User: The target is the FAD assembly factor SdhE: MTHDLDITRKRLAMRSMRRGIKEMDLILSAFAKARLAEYDAEDLRTYEDLMEESDLDIYRWVSGQAEAPARFAPMVADISVLAEGLTRPRGD

The starting design is an 85-residue minibinder: SEEEEEERRKRALKRIARIIVRILRAFLKELEARGRSPRLRRNVRIAIDSLEDLIESPNMTAEQLLRLLIRVLRAFIRVVEEDLQ

Modelled complex:
């Protein structure tokens, strides 16, 4: 059980690094490193489902240009908070 | 000055976020005591984690804090609404 979760976490971290949008690669890689170790099996399943969505949709949800589906909304909001920490403007 | 007003807004938003975290922790404790709504309990924890990161962020503008606070709260409300079905 725990061993299977570790394999799943590693796979999802690799998936997070292989997006087609440079900004999303950075954001999702950092999020995976920060959060996936804490996720239980159901959280990892939800993240896996999110990673199956198109890169453009994920980008629009994380950036706030579109509203995420309800099942992803808390996780997308959590990604958004981390993303602002990575790309925050200096003194704007 | 504008810098002083910006810092005042940031402090106010973080204070609001702290109040919300307290409310969510009380809510989570009640849900755990009743042994109900495991999906809701999990998403309450995610919301708390997000708000705590917001509170601890040293470099966000007041506009960023407000925008992200609203986004976290909207996501949580949608989870509650689904749980009521």

Where do they meet?

Expert: Binder helices 2 and 3 lie against the target helix bearing Pro74, Asp78, Val81 and Glu84. Helix 2 also reaches target Arg35 and an acidic patch around Asp43, while helix 3 reaches the target loop holding Glu67. All structures and binding effects here are computed, and none has been tested experimentally.

User: Say whether Pro58→Glu in the binder raises binding.

Expert: It does in the prediction, and this candidate becomes the template, the design that further substitutions build on. Neither residue at this loop position keeps a steady hold on the target, so contacts don't explain the gain.

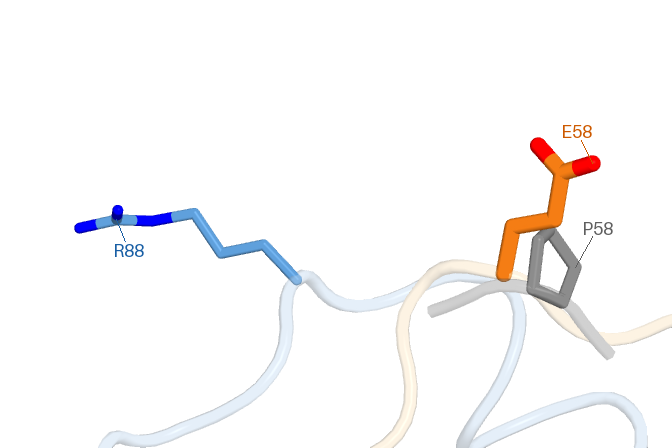
Pro58→Glu is shown with the old side chain gray, the new one orange and target Arg88 blue. These views use one predicted model apiece and draw its polar contacts as dashes; the discussion ignores those that don't recur across predictions.

User: Can you tell me whether Thr61→Tyr improves or worsens binding?

Expert: It greatly worsens predicted binding. Binder Thr61 sits in a loop without lasting target contacts, and the tyrosine candidate cannot be placed reliably, so the cause is unclear.

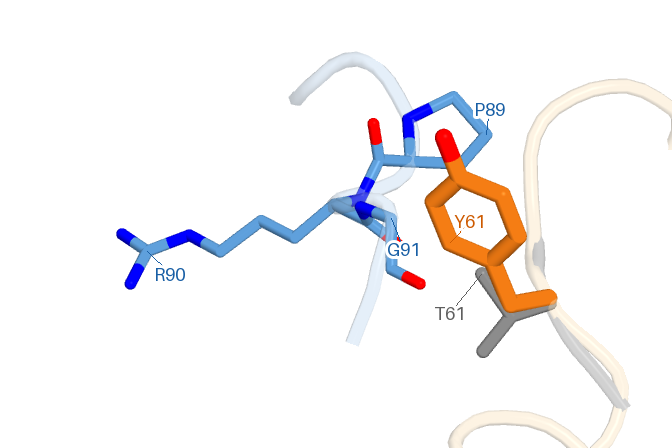
Thr61→Tyr is overlaid on the template's pose with target Pro89, Arg90 and Gly91.

User: Does Arg78→Ala improve complementarity at the interface?

Expert: No, modelled binding worsens sharply. Arg78, on binder helix 3, rests against target Glu67 and Ala70, forms a salt bridge with Glu67 and hydrogen-bonds to the Ala68 backbone. An alanine side chain can make neither polar link, which may be why no dependable pose emerges.

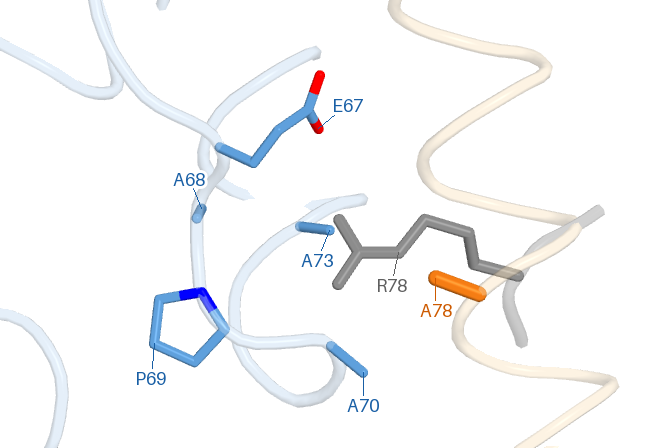
Arg78→Ala is shown with target Glu67, Ala68 and Ala70.

User: Tell me whether Asp53→Thr improves affinity.

Expert: Yes, predicted affinity improves greatly, and this becomes the template. Asp53, on binder helix 2, forms a salt bridge with target Arg35 but lies near the negative target Asp78. Threonine hydrogen-bonds to Arg35 and adds packing against target Val81, while binder Arg42 gains contact with target Asp40. A neutral side chain probably relieves repulsion while suiting both polar and nonpolar neighbours.

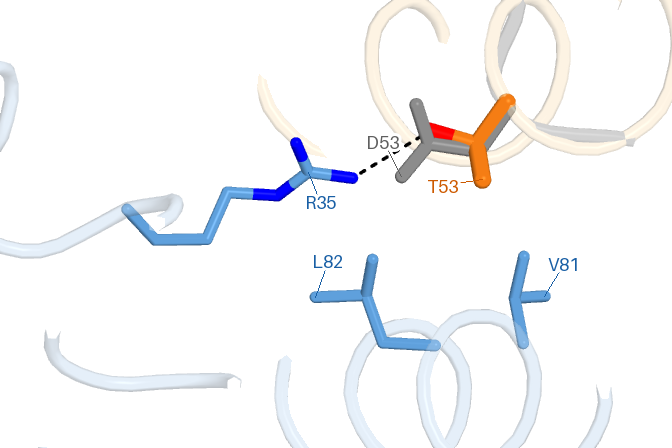
Asp53→Thr is shown with target Arg35, Val81 and Leu82.

User: Would Arg71→Gln leave the binder binding any differently from the template?

Expert: Yes, it is expected to bind far more weakly. From binder helix 3, Arg71 hydrogen-bonds to target Ser80 and the backbone of target Trp61 and Val62. The candidate has no trustworthy pose, perhaps because glutamine lacks the reach and positive charge to span those partners.

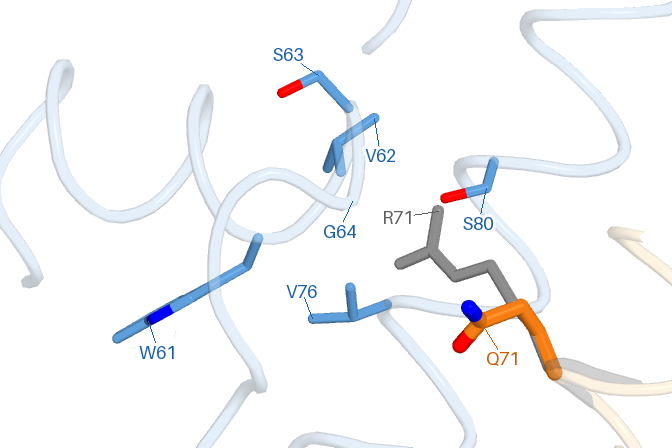
Arg71→Gln is overlaid on the template's pose with target Trp61, Val62 and Ser80.

User: Say whether Arg78→Ala raises binding now that the template carries Thr53.

Expert: It doesn't; it lowers predicted binding. This time there is a pose, in which alanine only grazes target Ala70 and the links to target Glu67 and Ala68 are gone. Binder Arg42 gains a salt bridge with target Glu42 but loses packing against Asp40, and a backbone hydrogen bond between binder Asp49 and target Arg35 disappears.

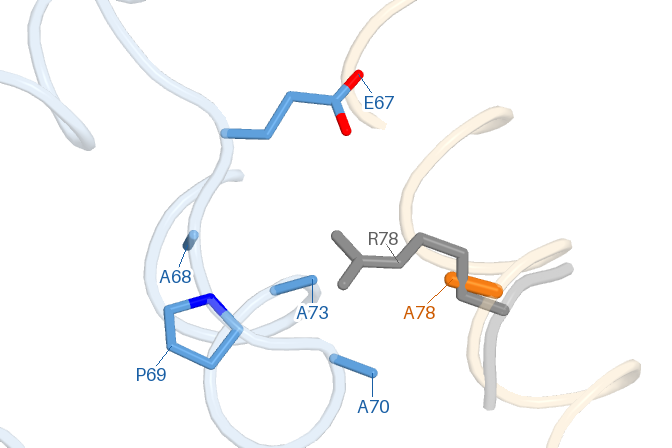
Arg78→Ala appears beside target Glu67, Ala68 and Ala70.

User: Does Val72→Ala improve or worsen binding?

Expert: It worsens computed binding. Val72, on binder helix 3, lightly brushes target Ala77 and Val81, whereas alanine brushes only Ala77. Even this marginal packing may matter, or valine may support the binder's fold. A new salt bridge from binder Arg42 to target Glu42 doesn't compensate.

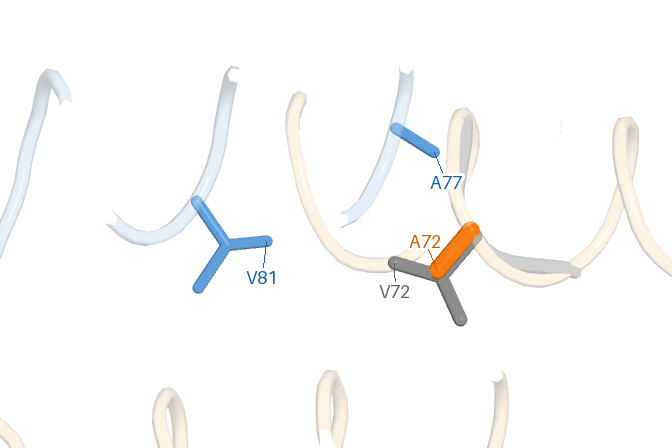
Val72→Ala is shown with target Ala77 and Val81.

User: Does Arg71→Glu make the interface more complementary?

Expert: No, predicted binding is far worse, with no reliable placement. Arginine donates hydrogen bonds to the backbone of target Trp61 and Val62. Negatively charged glutamate cannot, and would probably be repelled by the carbonyl oxygens there.

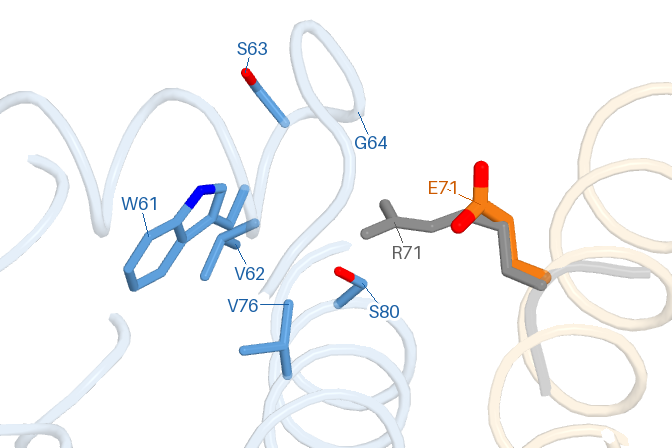
Arg71→Glu is overlaid on the template's pose with target Trp61, Val62 and Ser80.

User: I'd like to know whether Ile46→Gly improves affinity.

Expert: No, expected affinity drops steeply, and the binding mode becomes uncertain. Ile46, on binder helix 2, nestles against target Pro74, Met75 and Asp78. Glycine has no side chain to cover that largely nonpolar patch and may also loosen the helix.

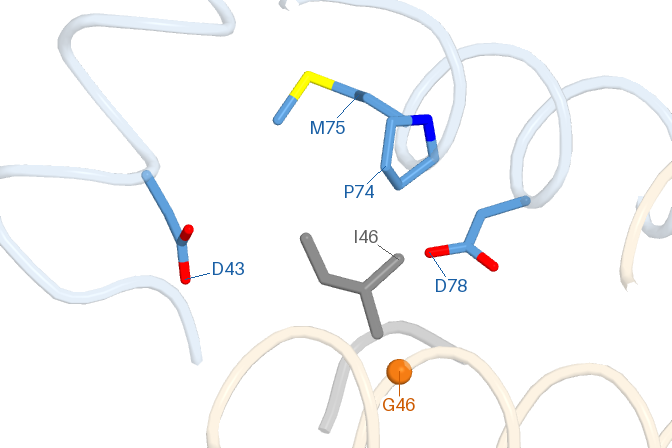
Ile46→Gly is shown with target Pro74, Met75 and Asp78.

User: Would Arg78→Tyr make the candidate bind any differently from the template?

Expert: Yes, more weakly in the model. Tyrosine still lies against target Ala70 but loses the Glu67 salt bridge and Ala68 hydrogen bond, although binder Arg45 now pairs with target Asp43. Together with the alanine results, this suggests that bulk cannot replace arginine's charge and hydrogen bonding.

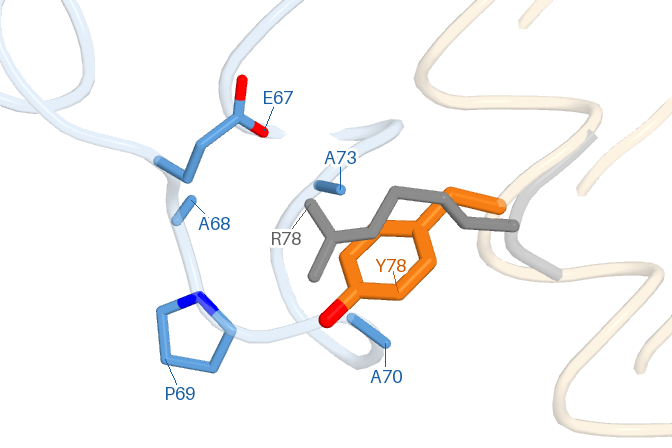
Arg78→Tyr is shown with target Glu67, Ala68 and Ala70.

User: Say whether Ser50→Asn raises binding.

Expert: It doesn't; predicted binding falls a long way. Ser50, on binder helix 2, sits against target Asp78 and hydrogen-bonds to it. Asparagine is also polar but may be too large for the gap, though there is no credible pose to confirm that.

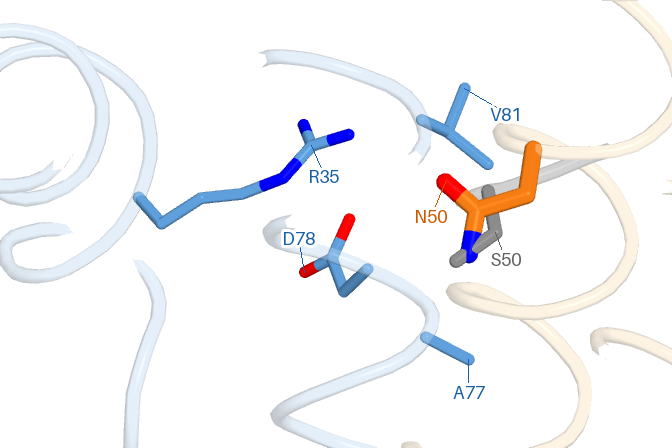
Ser50→Asn is shown with target Ala77, Asp78 and Val81.

User: Can you tell me whether Leu54→Asp helps or hurts binding?

Expert: It hurts modelled binding badly, leaving no well-defined complex. Leu54, on binder helix 2, makes hydrophobic contact with target Val81. Aspartate would put a charge against that nonpolar surface, probably at a high cost in shedding water.

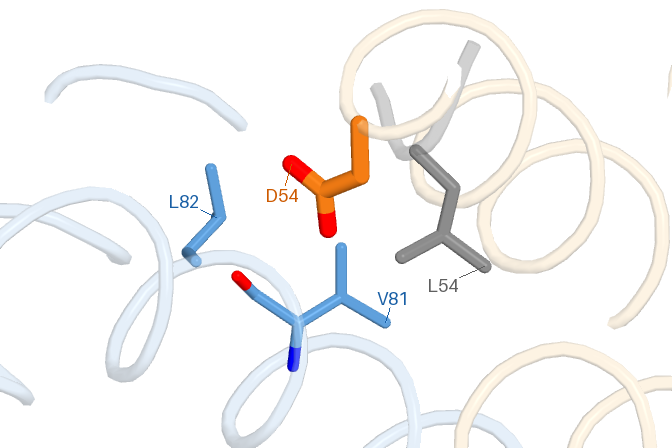
Leu54→Asp is overlaid on the template's pose with target Val81 and Leu82.

User: Does Lys10→Gln + Asp49→Thr improve complementarity?

Expert: Yes, predicted binding improves, and both substitutions enter the template. Binder position 10, on helix 1, has no persistent target contact before or after. On helix 2, binder Asp49 has a backbone hydrogen bond with target Arg35 but sits near the negative target Glu38. Threonine instead leans against Arg35 and removes that pairing of like charges. This plausibly helps, but neither substitution is tried alone, so neither can take the credit.

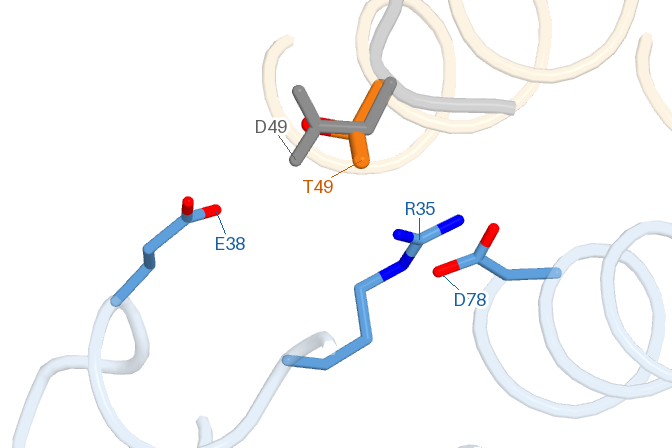
Asp49→Thr is shown with target Arg35, Glu38 and Asp78.

User: Tell me whether Arg71→Lys improves affinity for the target.

Expert: Yes, computed affinity improves, and lysine joins the template. It preserves the hydrogen bonds to target Ser80 and the Trp61 and Val62 backbone, and adds packing against target Ala77 and Ser80. Given the glutamine and glutamate results, this site seems to prefer a long, positive donor, with lysine fitting more snugly than arginine.

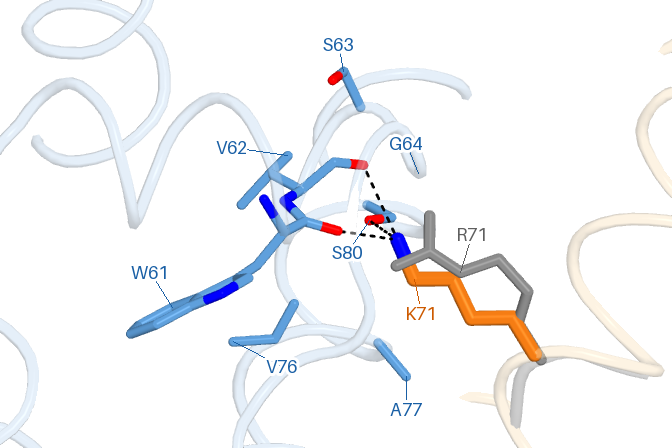
Arg71→Lys is shown with target Trp61, Val62, Ala77 and Ser80.

User: Would Leu68→Trp change binding relative to the template?

Expert: Yes, it is predicted to be much weaker. Leu68, on binder helix 3, fits against target Ser80, Val81 and Glu84. The candidate finds no convincing pose, possibly because tryptophan's large rings overfill that space.

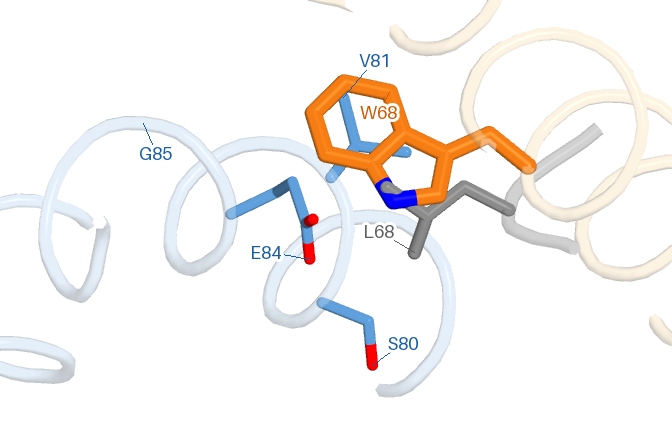
Leu68→Trp is shown with target Ser80, Val81 and Glu84.

User: Say whether Arg42→Val raises binding.

Expert: It doesn't; it lowers expected binding severely. Arg42, on binder helix 2, lies across target Asp40, Glu42 and Asp43, forming salt bridges with both aspartates. Short, uncharged valine cannot pair with these acids, which probably explains why the candidate cannot be positioned with confidence.

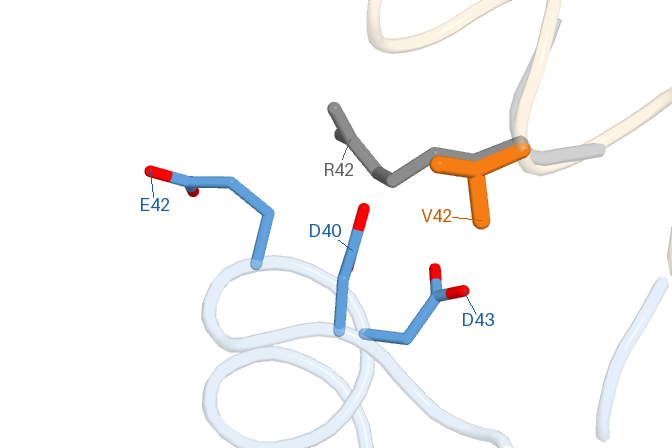
Arg42→Val is overlaid on the template's pose with target Asp40, Glu42 and Asp43.

User: Which design comes out best?

Expert: The one carrying Lys10→Gln + Asp49→Thr + Asp53→Thr + Pro58→Glu + Arg71→Lys. It is predicted to bind far better than the starting design, with a confidently modelled interface.

Its sequence is: SEEEEEERRQRALKRIARIIVRILRAFLKELEARGRSPRLRRNVRIAITSLETLIESENMTAEQLLRLLIKVLRAFIRVVEEDLQ

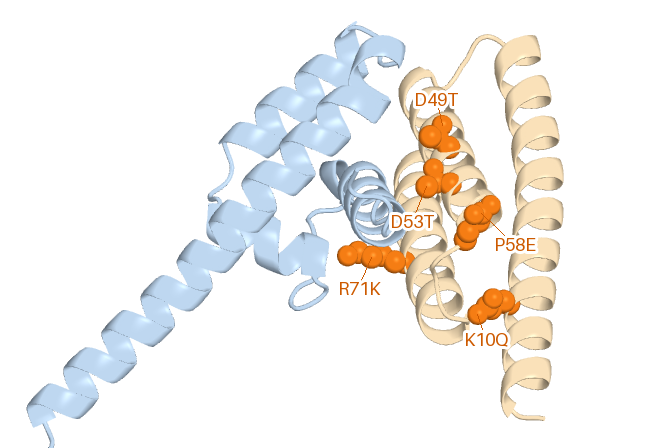
The final complex shows the target in pale blue and the binder in pale orange, with side chains that differ from the start as orange spheres.

User: What does this target want from a binder?

Expert: The predictions favor a closely fitted nonpolar centre flanked by long, positive side chains. Centrally, binder Ile46 covers target Pro74 and Met75, binder Leu54 and Leu68 meet target Val81, and the binder's small Ser50 hydrogen-bonds to target Asp78. Around them, binder Arg42 pairs with target Asp40 and Asp43, binder Arg78 holds target Glu67, and binder Lys71 links target Ser80 to the Trp61 and Val62 backbone.

Near target Arg35, with acidic residues close by, they favor threonine over aspartate at binder position 53 and possibly 49. They disfavor losing the positive charge at binder positions 42, 71 or 78, shrinking 46 or 72, enlarging 50 or 68, and placing an acid at 54. In the binder's loop they favor Glu58 and disfavor Tyr61, for reasons the contacts don't reveal.